The target is RNA polymerase subunit sigma-24 from the Patescibacteria group, possibly a single domain of it: MQTFKDKYLLFRIKTLNDTEAYGMIYDRYASRIYRFIYFKVATQADAEDIVSETFLKAWQYINEGQPVKNLNALLYSIARNLVIDFYRFQAKKKSYEEPISIEIGANIGIANKIDSKQSEKRILQAIKSLKNEYSEVIVLRFFDDISISDIAKIIGKSQNNTRVLIHRALGSLKRVIEPQE

The starting design is a minibinder of 65 residues: PPLSPADRRVLRRLFKEYLVLILALRARGRERRRSGDRGGADEDARRYREAWAQLAPIMEELARE

Modelled complex:
Amino acid sequence: MQTFKDKYLLFRIKTLNDTEAYGMIYDRYASRIYRFIYFKVATQADAEDIVSETFLKAWQYINEGQPVKNLNALLYSIARNLVIDFYRFQAKKKSYEEPISIEIGANIGIANKIDSKQSEKRILQAIKSLKNEYSEVIVLRFFDDISISDIAKIIGKSQNNTRVLIHRALGSLKRVIEPQE
Amino acid sequence: PPLSPADRRVLRRLFKEYLVLILALRARGRERRRSGDRGGADEDARRYREAWAQLAPIMEELARE
Repeated sequence: MQTFKDKYLLFRIKTLNDTEAYGMIYDRYASRIYRFIYFKVATQADAEDIVSETFLKAWQYINEGQPVKNLNALLYSIARNLVIDFYRFQAKKKSYEEPISIEIGANIGIANKIDSKQSEKRILQAIKSLKNEYSEVIVLRFFDDISISDIAKIIGKSQNNTRVLIHRALGSLKRVIEPQE
Repeated sequence: PPLSPADRRVLRRLFKEYLVLILALRARGRERRRSGDRGGADEDARRYREAWAQLAPIMEELARE
């Protein structure tokens, strides 16, 4: 759900072309968008480029007067579409590098305070071992607390299909983390 | 019957907390076994299975929506 502060910042951007208000939106969302993109691209440089382009396109969208009912859905949808376009371009090159170690900002939204960087790395590695579509919905639903209806909009599926996908994703994660006998 | 939205938020939080614990225990247990600390590794494996016993039903409930 969009907060009152988001609505106020969006008003300043649309009405006053207020770049400081947009900077506040960037500060609130950039690390979450970066984490979302991290699972999807091979290098830190590509992830940073896609984050930058996400926020540029969001700025343009807001300033063109388009209604923004849900800032979360807008930002994640733009980011996801840019990743899709990135891989369409990469498919022509057919080159792909292994991800370099990702540094997620100190205030990333996973609430693991003790050894938070190490705990976050282990969690992300376990989730990244899943099929891309599974890791995507687990991060959106359980780490970013995005509603099923918004996830459905972001990934372009029905709410029912999104629930089925989450169910399968949890089953896949369960297999990764359950004890071996 | 379905849990309330508030109860489901609690389950999502517990899911993340148990996931953190399980992955930490698995990593430490593997490291202890490699370094020859079999007693510590066995204790970590026991705690891992105990944490899994808590996490598995949480994941089953979350999978229902």

The site is largely helical and hydrophobic. Target residues Ile123, Phe142, Phe143, Leu170, Leu173 and Ile177 offer a nonpolar surface to the binder's two helices, with Arg141, Asp145 and Lys174 supplying charges and Pro179 lying in an adjoining loop. Every target residue named here is numbered above 100, and lower numbers belong to the binder.

All structures and effects on binding are computed estimates, not measurements. Each mutant is made from the best design so far, called the incumbent, and compared with it.

## Mutant 1: p.Arg26Met/p.Ala56Thr

Modelled with the target, p.Arg26Met/p.Ala56Thr appears a much weaker binder than the starting design. Arg26 in helix 1 hydrogen-bonds to the backbone of target Val176, while Ala56 in helix 2 grazes Lys174. The mutant has no reliable placement. Methionine cannot reproduce the arginine's bond, but the β-branched threonine may also contribute.

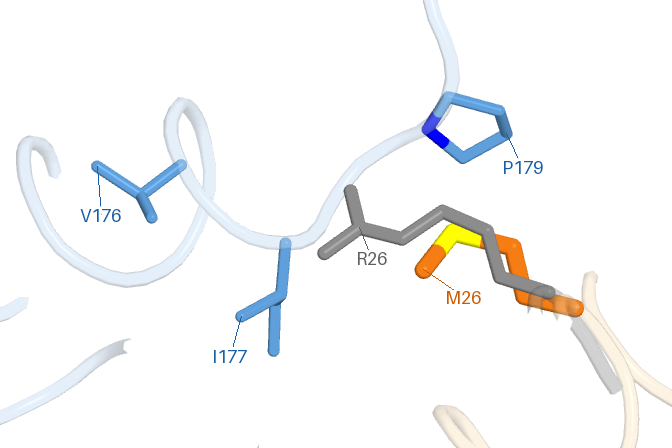
Close-up of p.Arg26Met, with the old side chain gray, the new one orange, and target Val176, Ile177 and Pro179 blue. Dashes in these pictures mark polar contacts in a single prediction; the description keeps to bonds found in a majority of the models.

## Mutant 2: p.Leu55Val

Computed against the incumbent, p.Leu55Val is strongly negative for binding. Leu55 in helix 2 only brushes target Ile177, so its contacts do not explain why the mutant's position becomes uncertain. Valine's lower helix propensity or shorter reach may disturb the binder's own fold.

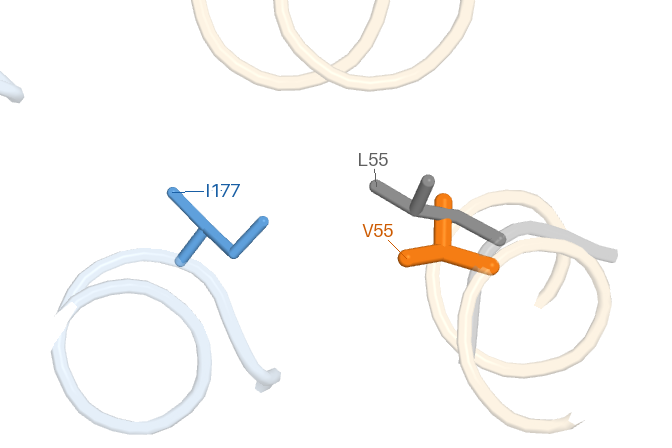
p.Leu55Val overlaid on the incumbent's pose, beside target Ile177.

## Mutant 3: p.Leu19Asp

With the incumbent as reference, p.Leu19Asp is predicted to be far worse. Leu19 in helix 1 rests against target Ile177, and no dependable complex emerges with aspartate. A carboxylate is costly to remove from water, and this nonpolar patch probably offers nothing in return.

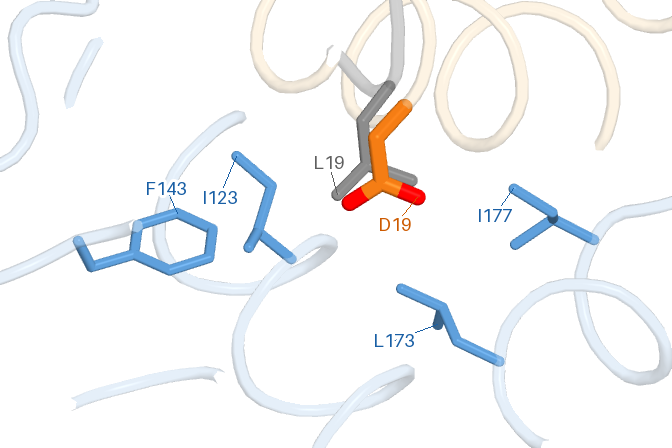
p.Leu19Asp superposed on the incumbent's pose, with target Ile123, Phe143, Leu173 and Ile177.

## Mutant 4: p.Phe15Met/p.Arg26Trp

Compared with the incumbent, p.Phe15Met/p.Arg26Trp produces much looser predicted binding. In helix 1, Phe15 nestles among target Phe142, Leu170 and Leu173, and Arg26 bonds to the Val176 backbone. The new contacts cannot be assigned. Losing either the rigid phenyl ring or the arginine's hydrogen bond could account for the decline.

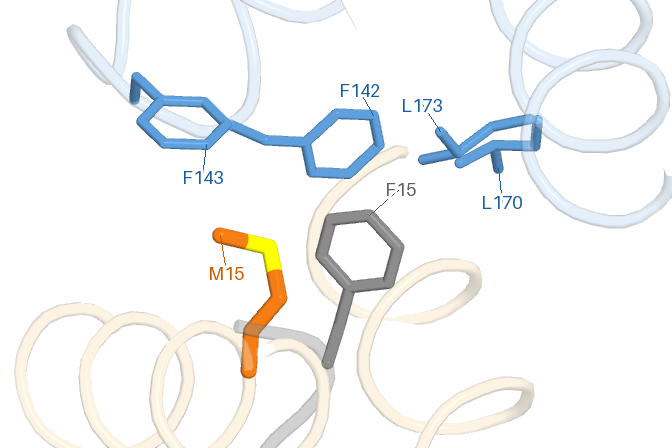
p.Phe15Met with target Phe142, Phe143, Leu170 and Leu173.

## Mutant 5: p.Leu62Thr

The modelled p.Leu62Thr variant seems a much weaker binder than the incumbent. Leu62, late in helix 2, lies against target Phe142, whereas the mutant finds no settled position. Threonine is probably too short and polar to cover that aromatic ring, and it is also less suited to a helix.

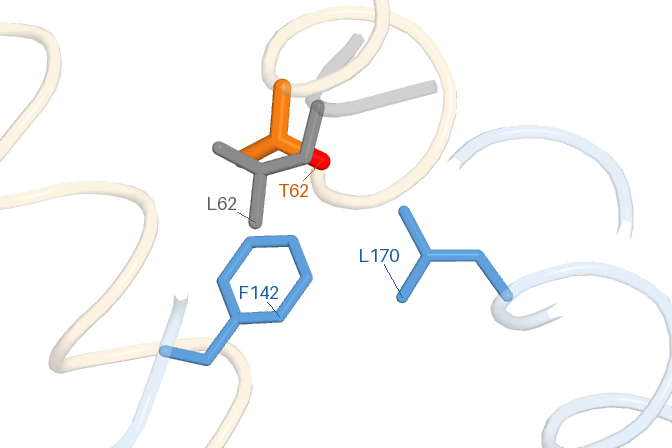
p.Leu62Thr laid onto the incumbent's pose, near target Phe142 and Leu170.

## Mutant 6: p.Arg12Pro/p.Glu65Lys

The computed effect of p.Arg12Pro/p.Glu65Lys on the incumbent's binding is sharply negative. Arg12 in helix 1 forms a salt bridge with target Asp145 and leans on Phe142, despite the nearby positive charge of Arg141. The terminal Glu65 touches target Ile148. The mutant's docking is uncertain. Proline removes the bridging charge and may break the helix, while lysine reverses the tail residue's charge, so either could be responsible.

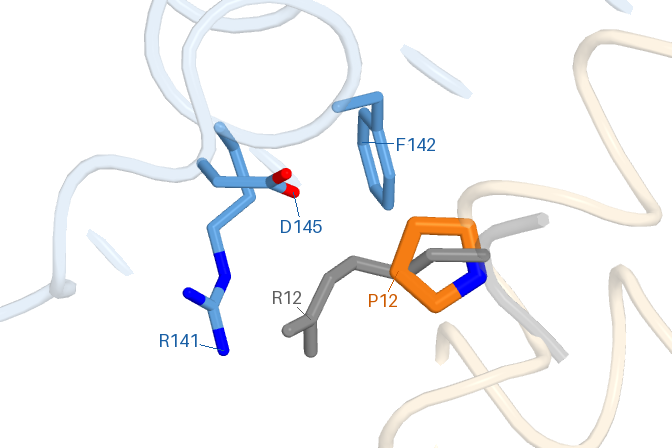
p.Arg12Pro overlaid on the incumbent's pose, with target Arg141, Phe142 and Asp145.

## Mutant 7: p.Arg49Lys/p.Ala63Leu

Relative to the incumbent, p.Arg49Lys/p.Ala63Leu is predicted to fare far worse. In helix 2, Arg49 lies along target Pro179 and Ala63 meets His167. Neither replacement can be placed with confidence. Lysine keeps the charge but lacks the flat guanidinium group, and leucine may crowd a spot that fits a methyl group.

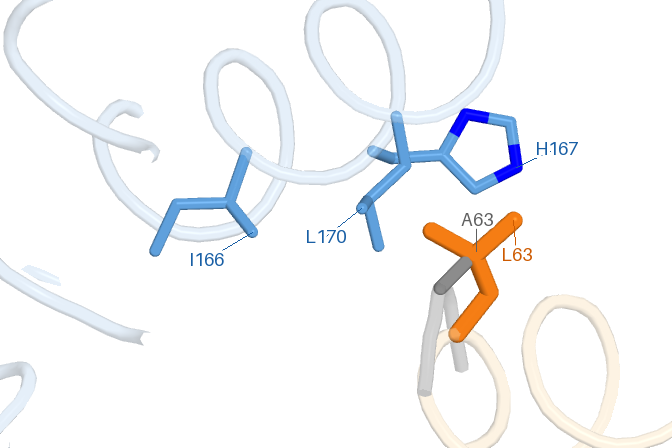
p.Ala63Leu superposed on the incumbent's pose, with target Ile166, His167 and Leu170.

## Mutant 8: p.Ile22Glu

Introducing p.Ile22Glu into the incumbent is expected to loosen binding greatly. Ile22 in helix 1 makes only glancing contact with target Ile177, too little to explain the loss of a well-defined complex. Glutamate may bring charge too near the hydrophobic interface or upset packing within the binder.

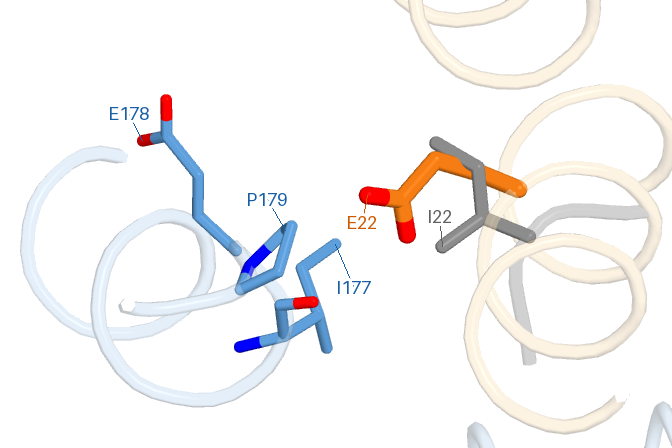
p.Ile22Glu with target Ile177, Glu178 and Pro179.

## Mutant 9: p.Phe15Tyr/p.Ala63Met

Modelled with the target, p.Phe15Tyr/p.Ala63Met appears a weaker binder than the incumbent. Phe15 contacts target Phe142, Leu170 and Leu173, and Ala63 contacts His167, but the mutant's arrangement is unresolved. Tyrosine may bury an unpaired hydroxyl, and methionine, like leucine before it, may be too large at position 63. The two effects cannot be separated.

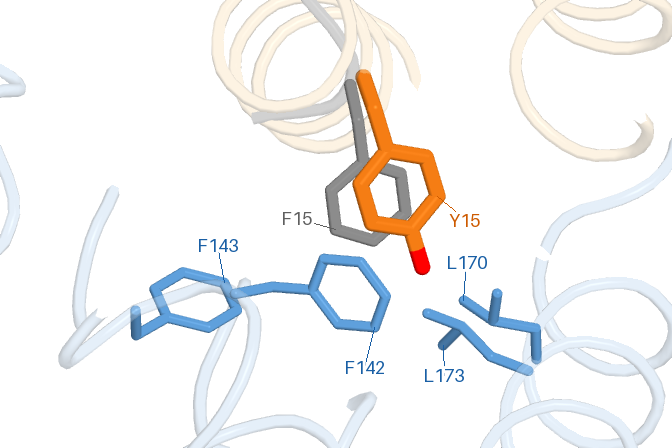
p.Phe15Tyr laid onto the incumbent's pose, among target Phe142, Phe143, Leu170 and Leu173.

## Mutant 10: p.Leu55Phe/p.Glu60Leu

Computed against the incumbent, p.Leu55Phe/p.Glu60Leu is highly unfavorable for binding. In helix 2, Leu55 skims target Ile177 and Glu60 pairs with Lys174. No trustworthy geometry results for the mutant. Leucine cannot keep the salt bridge, and phenylalanine, like valine, may be a poor shape for position 55.

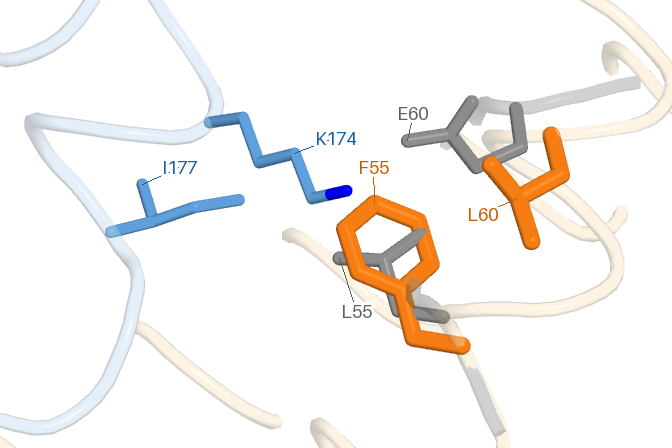
p.Leu55Phe/p.Glu60Leu overlaid on the incumbent's pose, with target Lys174 and Ile177.

## Mutant 11: p.Asp7Glu

With the incumbent as reference, p.Asp7Glu is predicted to be far better, and it becomes the new incumbent. Neither residue at position 7, early in helix 1, holds a lasting contact with the target, so direct interactions do not explain the gain. Glutamate keeps the charge and favors helices more than aspartate does, which may steady this end of the binder.

Elsewhere in this model, Leu19 also reaches target Ile123, and Arg12 lies against Arg141. Glu65 adds a salt bridge to target Arg141 and a backbone hydrogen bond to Arg163.

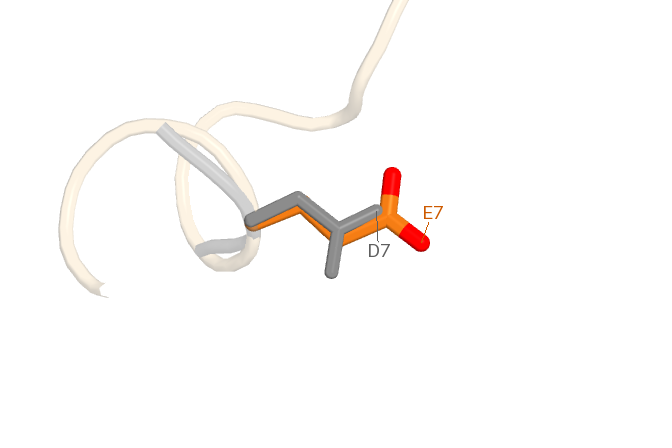
p.Asp7Glu, with no target residue near enough to be drawn.

## Mutant 12: p.Glu65Gln

Compared with the incumbent, which now carries Glu7, p.Glu65Gln produces much looser predicted binding. Glu65 engages target Arg141, Ile148 and Arg163, while glutamine's contacts are indeterminate. The two side chains are nearly the same size, which suggests that the negative charge matters beside these arginines.

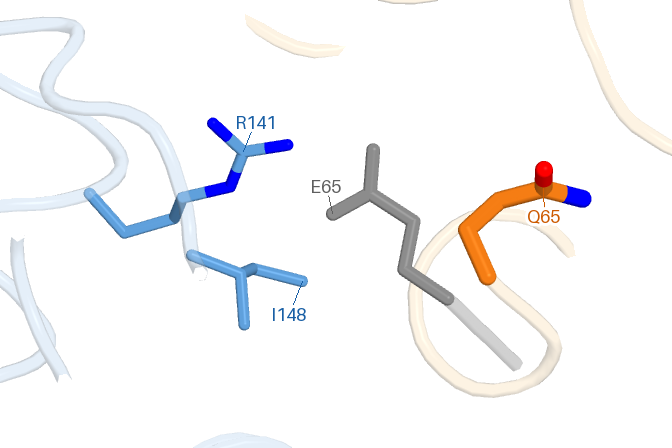
p.Glu65Gln superposed on the incumbent's pose, with target Arg141 and Ile148.

## Mutant 13: p.Lys16Trp/p.Glu60Trp

The modelled p.Lys16Trp/p.Glu60Trp variant seems a far weaker binder than the incumbent. Lys16 in helix 1 lies on target Phe143 and hydrogen-bonds to the Phe142 backbone, while Glu60 pairs with Lys174. The mutant lacks a credible binding mode. Bulky indoles probably cannot reproduce these polar interactions, though either replacement could dominate.

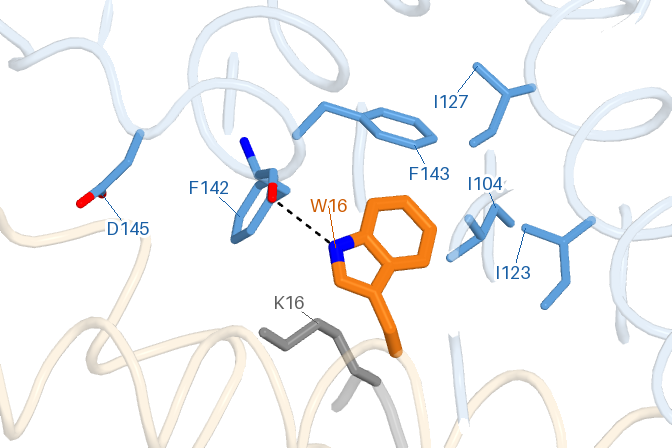
p.Lys16Trp with target residues including Ile123, Phe142, Phe143 and Asp145.

## Mutant 14: p.Leu19Met

The computed effect of p.Leu19Met on the incumbent's binding is strongly negative. Leu19 sits against target Ile123 and Ile177, and methionine leaves the complex ill defined. Hydrophobicity alone therefore seems insufficient: leucine's compact, branched shape may fit where a flexible, linear chain does not.

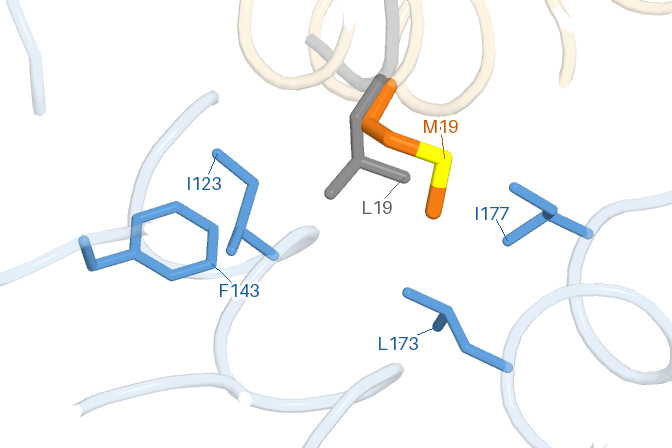
p.Leu19Met laid onto the incumbent's pose, with target Ile123, Phe143, Leu173 and Ile177.

## Mutant 15: p.Arg12Asn/p.Leu62Phe

Relative to the incumbent, p.Arg12Asn/p.Leu62Phe is predicted to be much worse. Both original residues press on target Phe142, and Arg12 also contacts Arg141 and bridges to Asp145. The mutant cannot be positioned reliably. Asparagine is short and neutral and so forfeits the salt bridge, while phenylalanine may overfill the space beside Phe142.

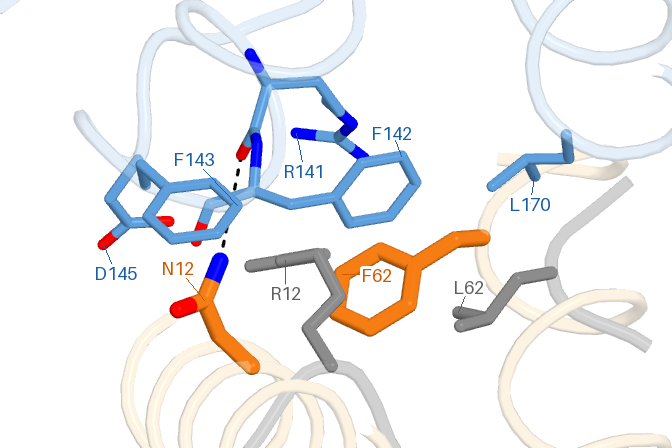
p.Arg12Asn/p.Leu62Phe with target Arg141, Phe142, Phe143, Asp145 and Leu170.

## Mutant 16: p.Leu19Glu/p.Glu65Trp

Introducing p.Leu19Glu/p.Glu65Trp into the incumbent is expected to give far looser binding. Leu19 contacts target Ile123 and Ile177, and Glu65 contacts Arg141, Ile148 and Arg163, but no clear interface is obtained for the mutant. A nonpolar position gains a charge while the tail loses one. Single replacements at each position already do poorly, so both plausibly contribute.

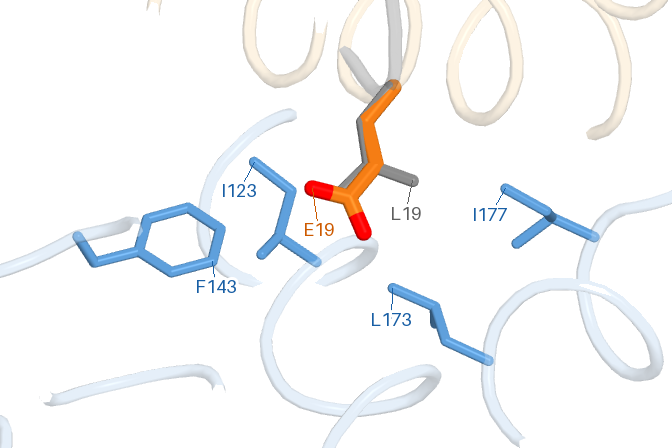
p.Leu19Glu overlaid on the incumbent's pose, with target Ile123, Phe143, Leu173 and Ile177.

## Mutant 17: p.Arg49Tyr/p.Trp52Glu

Modelled with the target, p.Arg49Tyr/p.Trp52Glu appears a much weaker binder than the incumbent. Trp52 in helix 2 spreads across target Lys174, Ile177, Glu178 and Pro179, and Arg49 also touches Pro179. The new contacts are uncertain. Glutamate gives up a broad aromatic surface and may repel Glu178, although a cost from the tyrosine cannot be excluded.

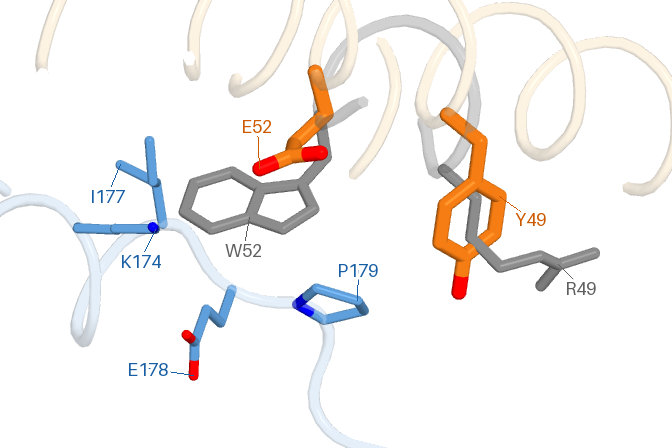
p.Arg49Tyr/p.Trp52Glu with target Lys174, Ile177, Glu178 and Pro179.

## Mutant 18: p.Ala24Gly/p.Trp52Phe

Computed against the incumbent, p.Ala24Gly/p.Trp52Phe is positive for binding, and both replacements are carried forward. Phe52 keeps tryptophan's contacts with target Lys174, Ile177, Glu178 and Pro179. Gly24 in helix 1, like alanine, only grazes Arg122, and binder Met59 loses its contact with Ile177. These contacts do not explain the gain. The smaller ring may seat more comfortably, but neither replacement is tested alone.

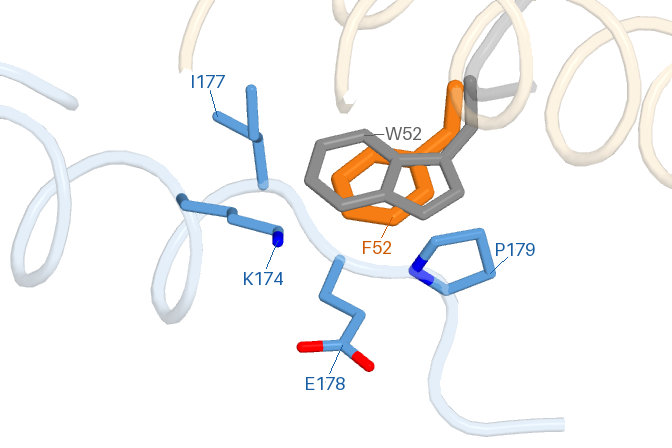
p.Trp52Phe, with the previous binder laid onto the new pose, beside target Lys174, Ile177, Glu178 and Pro179.

## The resulting design

The best design overall carries p.Asp7Glu/p.Ala24Gly/p.Trp52Phe: PPLSPAERRVLRRLFKEYLVLILGLRARGRERRRSGDRGGADEDARRYREAFAQLAPIMEELARE

It is predicted to bind far better than the starting design, and its interface is modelled with confidence. Most original contacts persist, and binder Val10, Leu14 and Ala27 now meet target Ile102, Ile104 and Arg122, respectively. The salt bridges seen earlier from Glu60 and Glu65 are not among its contacts.

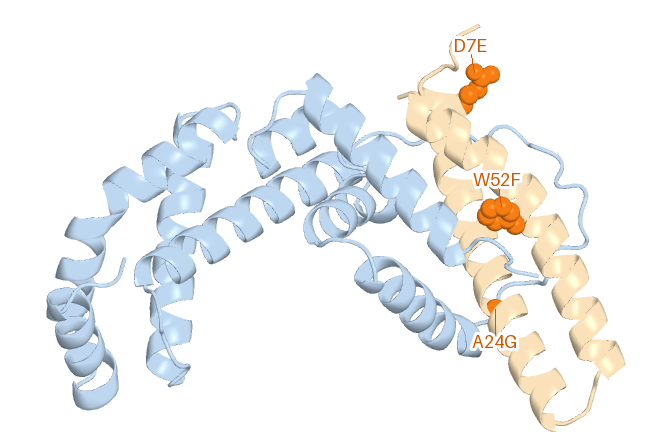
The whole final complex, with the target pale blue, the binder pale orange and the side chains that differ from the start as orange spheres.

## What the target wants

The predictions favor a closely fitted hydrophobic center. Binder Phe15 supplies a nonpolar ring for target Phe142, Leu170 and Leu173, supported by Met59. Leucine is preferred to aspartate or methionine at position 19, against Ile123 and Ile177, and to threonine at position 62, against Phe142. Position 52 appears to need an aromatic ring against Lys174 and Ile177 to Pro179, and phenylalanine suffices. Leu23, Tyr48 and Met59 also line the interface, but alternatives to them are untested.

Around this center, the models favor long basic side chains: Arg12 for target Asp145, and Lys16 and Arg26 for the backbones of Phe142 and Val176. They also favor Arg49 on Pro179 and a small residue at position 63 beside His167, though all these preferences rest on paired replacements. The case for an acidic residue at position 65 has the support of a replacement made alone.

The predictions argue against acidic residues at positions 19 and 22, and probably against one at 52 or a proline within helix 1. They also favor care at positions with little or no target contact, keeping Ile22 and Leu55 and choosing glutamate over aspartate at position 7, perhaps because these residues support the helices that present the interface.